A tryptophan sits in a loop of SdhE, an FAD assembly factor from Pseudomonadota, close to a phenylalanine and several acidic side chains. This patch is the target of an antibody Fv.

Target sequence: MDERRSERARLRWRCRRGTRELDTLLVSFFDRHFLSLPDAEKRLFRQLLELPDPDLHDYLFGWHETTDPAMARLLERIRAL

Starting design: VH: EVKLVESEGGLVQPGSSMKFSCTASGFTVNDYHMAWVRQVPGKGLEWVANIHRGSSSTDYLDSLKSRFIISRDNAKNILYLQMSSLKSEDTATYYCARFGYGGDSDYWGQGTTLTVSS VL: DIVMTQSQKFMSTSVGDRVSVTCKASQNVYNLVAWYQQKPGQSPKALIYSAFFRASGVPDRFTGSGSGTDFTLTINNVQSEDLAYFCQQVYKGKLTFGGGTKLEIK

Predicted complex (target, then binder):
Amino acid sequence: MDERRSERARLRWRCRRGTRELDTLLVSFFDRHFLSLPDAEKRLFRQLLELPDPDLHDYLFGWHETTDPAMARLLERIRAL
Amino acid sequence: EVKLVESEGGLVQPGSSMKFSCTASGFTVNDYHMAWVRQVPGKGLEWVANIHRGSSSTDYLDSLKSRFIISRDNAKNILYLQMSSLKSEDTATYYCARFGYGGDSDYWGQGTTLTVSS
Amino acid sequence: DIVMTQSQKFMSTSVGDRVSVTCKASQNVYNLVAWYQQKPGQSPKALIYSAFFRASGVPDRFTGSGSGTDFTLTINNVQSEDLAYFCQQVYKGKLTFGGGTKLEIK
Repeated sequence: MDERRSERARLRWRCRRGTRELDTLLVSFFDRHFLSLPDAEKRLFRQLLELPDPDLHDYLFGWHETTDPAMARLLERIRAL
Repeated sequence: EVKLVESEGGLVQPGSSMKFSCTASGFTVNDYHMAWVRQVPGKGLEWVANIHRGSSSTDYLDSLKSRFIISRDNAKNILYLQMSSLKSEDTATYYCARFGYGGDSDYWGQGTTLTVSS
Repeated sequence: DIVMTQSQKFMSTSVGDRVSVTCKASQNVYNLVAWYQQKPGQSPKALIYSAFFRASGVPDRFTGSGSGTDFTLTINNVQSEDLAYFCQQVYKGKLTFGGGTKLEIK
């Protein structure tokens, strides 16, 4: 029980990238939606957080398009807040 | 110190071709999304084209796609705009611009003027 | 292409006024909108990014709001150097501008 709260707090901390635009999208999405995501989408979100900030920006702003439809849907949900 | 300097503009006849260069200093052009934006005197800003950081991927205003080519020389740190089949409506000041992480154009050149007139 | 529409090309105002400049996108661009100021003979200068955030060095009399398709730049305490304002959508690398709004200071 305490390990799940600790893991969630650590994951939330990883959502803070140090820029206002990324922090707003990622932290807001995490706080509002992460717990209710299916396990597959939770895994995709963790994968997204592994990207360097320039790549993460490019996916969220649509400069890069993913070939994975599930990741594309997740990105759209993050942009929508 | 980030700087963007466009090459000298010119007066050309309709149907001519023209190439602008934008020399960048203080940063590596390939590390940023780069764009050309134009402005007819007394009018608004019009995005022309962009080239993606770290790749050959490009986007164009649809109406210009057949006549304009954006490119980059990473060794010289220069952005280019090749314009062909020029029309009088292409008369404008052309700006070179860099995109920051916020997605705004954070650095602009001084602008260079193309005049297309018979 | 996404079309950005600034329906007011000119707005008459006075020094000290509060002015709202509006911008509409032809489709959802989320919060991915920037606002620019341009003085005569100068390159544009960024004011707002991501619909809400002021760029570095921009006074707090400039505020941005909106999401989706409707966006507003609010200028409090209009000053004599406030001239032209442009919105830009920055979603998907097609970086279209609105037509611009020029303030006419009485």

Nothing here rests on binding measurements; every structure and effect is predicted. Numbering runs sequentially along each chain, and residues given without a chain name belong to the target.

At the start, the tryptophan, W63, meets heavy-chain H33, N50 and H52 and light-chain L95, while F61 lies against light-chain L32, V90 and Y91. Each candidate is built on the best design so far, the baseline.

Computationally, the candidate carrying heavy-chain R53K, Y101F and G103F with light-chain Y30L binds far less well than the baseline. No reliable pose emerges. The original arginine forms salt bridges with D55 and D58, the heavy-chain tyrosine rests on P54 and H57, and the light-chain tyrosine covers R79 and A80. With so much altered, no single edit can be blamed.

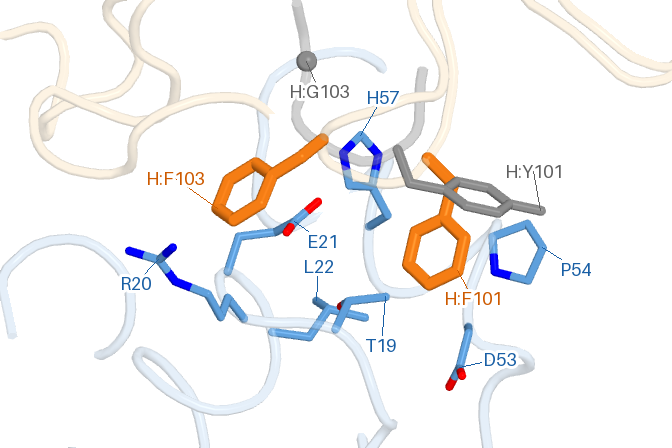
Heavy-chain Y101F and G103F near target E21, P54 and H57, with old side chains gray, new ones orange and target residues blue. Each close-up shows one of several predicted models, with close polar atoms joined by dashes; the description keeps to bonds found in a majority of the models.

For heavy-chain R53G with light-chain L32Y and L95Y, the prediction is far worse than for the baseline. Again the placement is uncertain. Glycine cannot pair with the aspartates, and tyrosines may be too bulky where leucines touched F61 and W63.

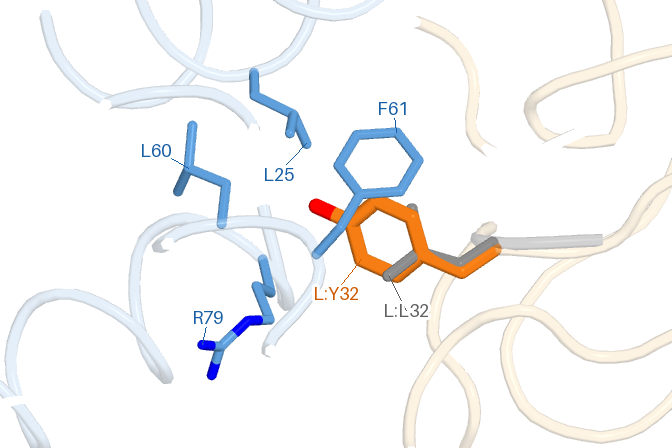
Light-chain L32Y near target L25, L60 and F61, with the variant overlaid on the earlier pose.

Heavy-chain F99P with light-chain N31F, L32A and V90I raises predicted potency. The asparagine only grazed L25, whereas phenylalanine lies against L25, F61 and L81. The alanine and isoleucine both retain F61, and the isoleucine's backbone gains a hydrogen bond to W63; the proline makes no lasting contact. Fuller burial of a hydrophobic patch plausibly explains the gain, though no edit is isolated. This candidate becomes the baseline.

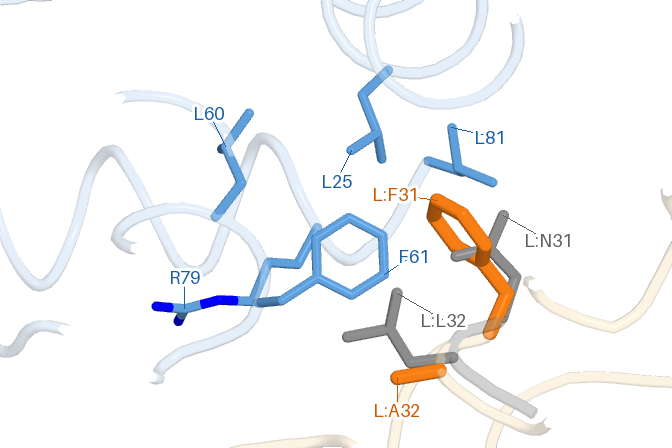
Light-chain N31F and L32A beside target L25, F61 and L81.

The candidate with heavy-chain R53K and light-chain Y30F compares very unfavorably with the baseline in predicted binding. Lysine keeps the salt bridge to D58 but loses D55 and P54. Phenylalanine still covers R79 and A80 and adds E76. Arginine's broad guanidinium group can engage several partners at once, so its loss is the likelier cause, although the missing tyrosine hydroxyl may also matter.

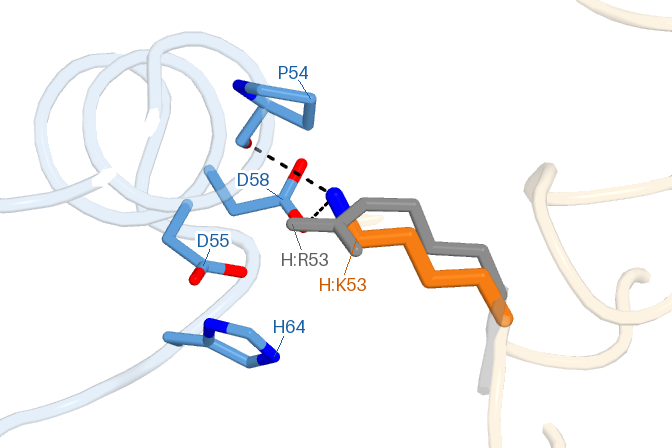
Heavy-chain R53K beside target P54, D55 and D58.

Set against the baseline, heavy-chain G100P with light-chain F52W and A55Q is predicted to be better. None of the old residues held a steady contact. The larger tryptophan now reaches L81, which light-chain F31 gives up, while the proline and glutamine stay clear of the target. Proline may stiffen CDR-H3, but the contacts alone do not settle the cause. All three edits carry forward.

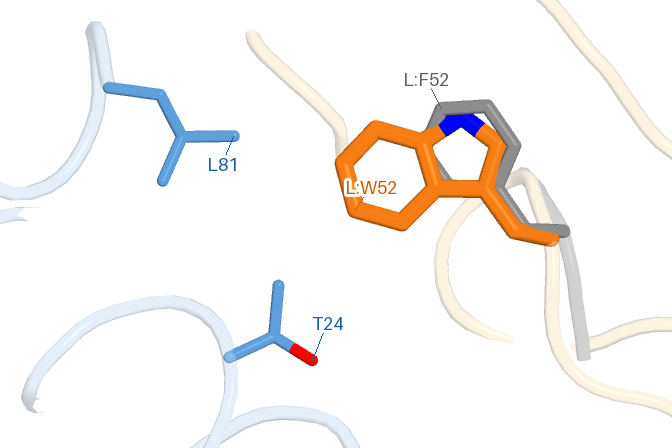
Light-chain F52W near target T24 and L81.

Heavy-chain Y101F with light-chain F31L and A32P leaves predicted potency about unchanged. Without its hydroxyl, the heavy-chain ring loses hydrogen bonds to P54 and D58 but lies against both, along with H57 and W63. The leucine keeps only R79, giving up L25 and F61, and the proline retains F61. Gains and losses may cancel, and the baseline stands.

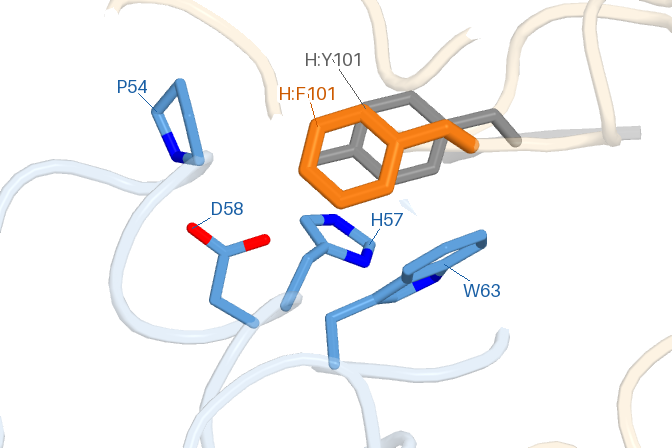
Heavy-chain Y101F among target P54, H57, D58 and W63.

In the model, the candidate carrying heavy-chain R53F with light-chain F53D and L95Y binds much more poorly than the baseline. It has no dependable pose. Phenylalanine offers the aspartates no charge, the new aspartate replaces a ring that lay against R20 and acidic E21, and tyrosine may crowd W63.

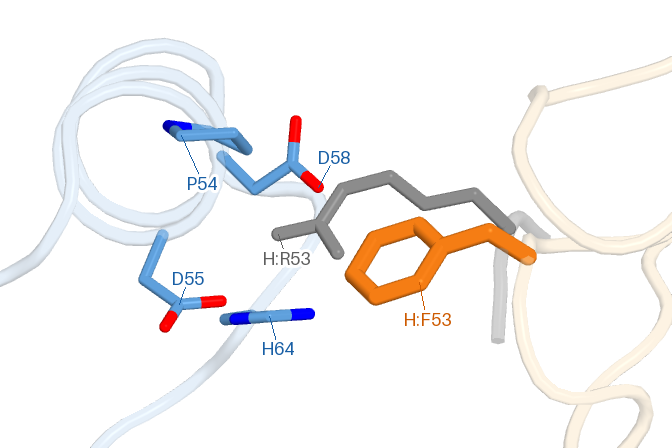
Heavy-chain R53F near target D55 and D58, with the variant overlaid on the earlier pose.

Light-chain S50T, F53Y, I90M and G93A together are predicted to be roughly equivalent to the baseline. Threonine firms up a slight contact with E21, tyrosine adds a hydrogen bond to T24, and alanine settles against W63. Methionine, however, loses the isoleucine's contact with F61. New contacts need not bring a net gain, and these edits are left behind.

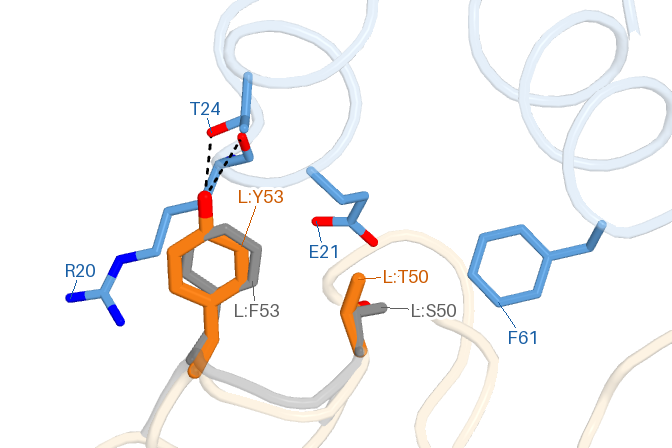
Light-chain F53Y and S50T near target R20, E21 and T24.

Light-chain Y30R and Y91R make the binder far less potent in the prediction. The tyrosines covered E76, R79, A80 and F61 between them. Light-chain R30 gains a salt bridge to E76 but brings positive charge close to R79, and light-chain R91 merely brushes G62 and E76. Light-chain A32 and I90 also lose F61. Charge repulsion and lost aromatic packing probably outweigh the new ion pair.

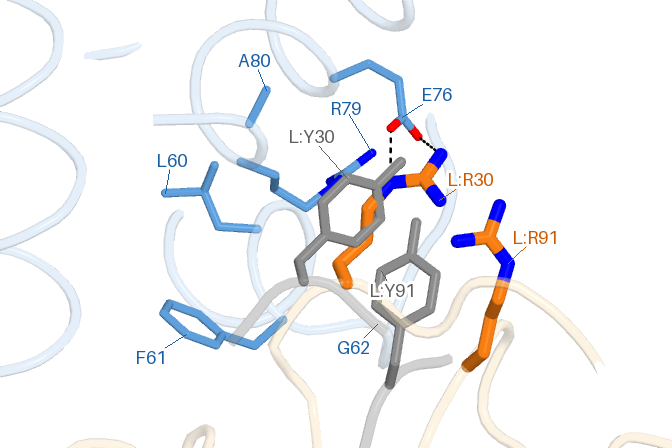
Light-chain Y30R and Y91R near target F61, E76 and R79.

With heavy-chain G103S and light-chain Y91V, computed binding compares unfavorably with the baseline. Serine, like the glycine before it, hardly reaches E21. Valine gives up the tyrosine's contacts with F61 and R79, and light-chain A32 and I90 again lose F61. Poorer coverage of that ring is a plausible cause.

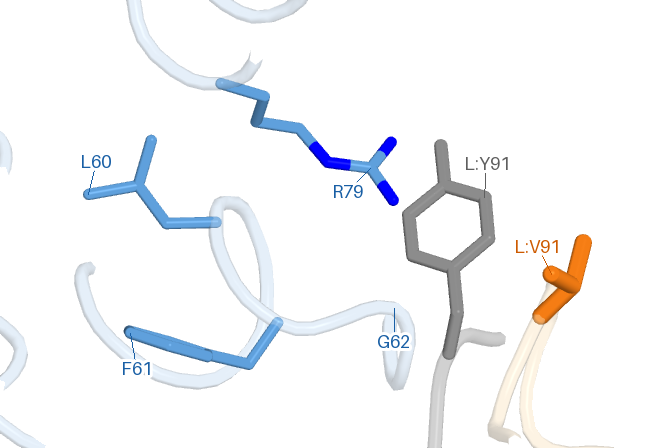
Light-chain Y91V near target F61, G62 and R79.

For heavy-chain G102R with light-chain F31Y, F53L and Y91T, the prediction is about level with the baseline, which stays. Threonine also loses F61 and R79, but arginine reaches D53, P54 and H57, where glycine offered little. The new tyrosine hydrogen-bonds to the L81 backbone, and leucine retains R20 and E21. Light-chain Y91 thus appears replaceable, perhaps when other contacts compensate.

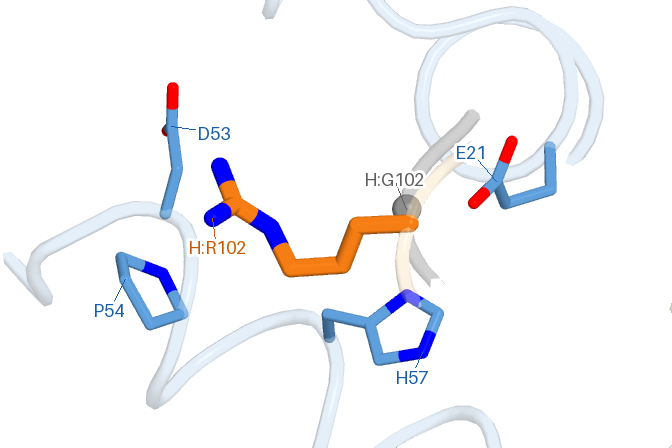
Heavy-chain G102R beside target D53, P54 and H57.

Heavy-chain H33N with light-chain Y30R and G93A sharply lowers predicted potency. No trustworthy pose is available. The histidine hydrogen-bonded to D58 and touched W63, a double role that the smaller asparagine may not fill, and the arginine may again be repelled by R79.

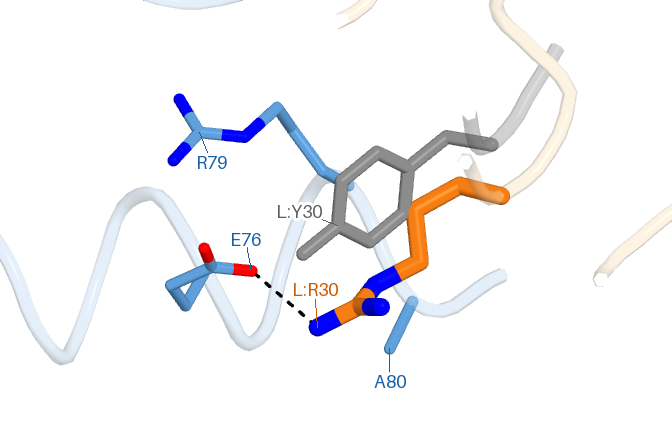
Light-chain Y30R near target E76, R79 and A80.

Computationally, the candidate carrying heavy-chain N50Q, Y101K and G102R with light-chain S50V falls far short of the baseline. Its pose is unresolved, so the new contacts are unknown. Heavy-chain G102R was tolerated in other company, which shifts suspicion toward the rest, particularly the loss of the ring against H57 and D58 and the longer side chain beside W63.

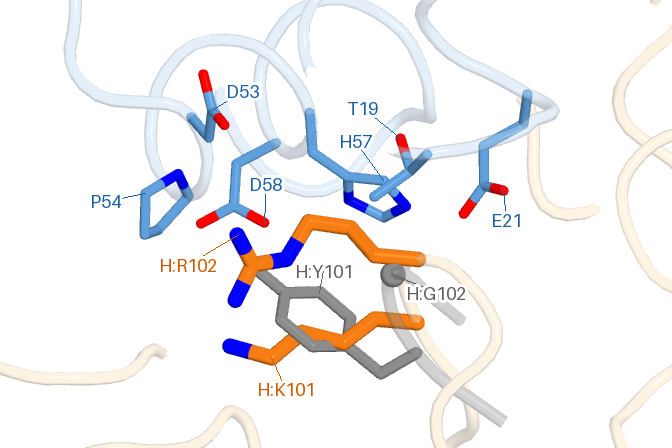
Heavy-chain G102R and Y101K near target P54, H57 and D58.

Relative to the baseline, heavy-chain D104N with light-chain I90L is predicted to be better. Leucine keeps the isoleucine's F61 contact and backbone hydrogen bond to W63, and neither aspartate nor asparagine steadily touches the target. Heavy-chain Y101 trades its hydrogen bond to the P54 backbone for bonds to the H57 and D58 backbones, and it reaches F61. The benefit may therefore be indirect. Both edits are kept.

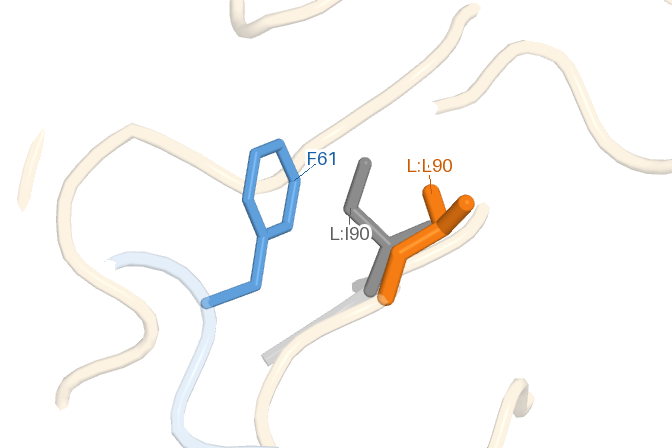
Light-chain I90L against target F61.

Heavy-chain H33Y, R53K and G103E render the binder far less potent by prediction. No convincing pose is found. Both residues that paired with D58 from CDR-H1 and CDR-H2 are altered, and glutamate brings negative charge to a position near E21. Any of these could contribute.

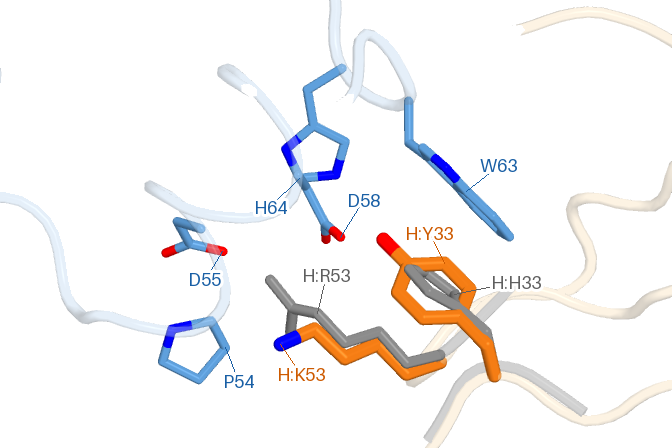
Heavy-chain R53K and H33Y near target D55, D58 and W63, with the variant overlaid on the earlier pose.

The best design overall carries heavy-chain F99P, G100P and D104N with light-chain N31F, L32A, F52W, A55Q and V90L. Its modelled interface is confident, and it is predicted to bind far better than the start.

Final design: VH: EVKLVESEGGLVQPGSSMKFSCTASGFTVNDYHMAWVRQVPGKGLEWVANIHRGSSSTDYLDSLKSRFIISRDNAKNILYLQMSSLKSEDTATYYCARPPYGGNSDYWGQGTTLTVSS VL: DIVMTQSQKFMSTSVGDRVSVTCKASQNVYFAVAWYQQKPGQSPKALIYSAWFRQSGVPDRFTGSGSGTDFTLTINNVQSEDLAYFCQQLYKGKLTFGGGTKLEIK

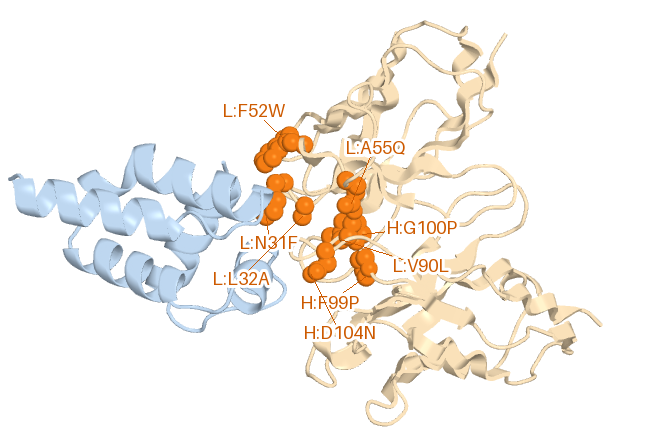
The whole final complex, with the target pale blue, the binder pale orange and side chains that differ from the start as orange spheres.

The predictions favor a binder that encloses F61 and W63 and complements the charges around them. On the heavy chain, keep R53 for D55 and D58, H33 for D58 and W63, and an aromatic ring at position 101 against H57. On the light chain, they favor F31 over L25 and F61, compact A32 and aliphatic L90 beside F61, L95 against W63, and tyrosines at positions 30 and 91 around R79, the latter being more negotiable.

Avoid arginines facing R79, and be wary of tyrosine at light-chain position 95. Every candidate that replaces heavy-chain R53 or light-chain Y30, even conservatively, is predicted to fare far worse. Neither is ever changed alone, but the predictions favor preserving both while improving the hydrophobic fit around F61.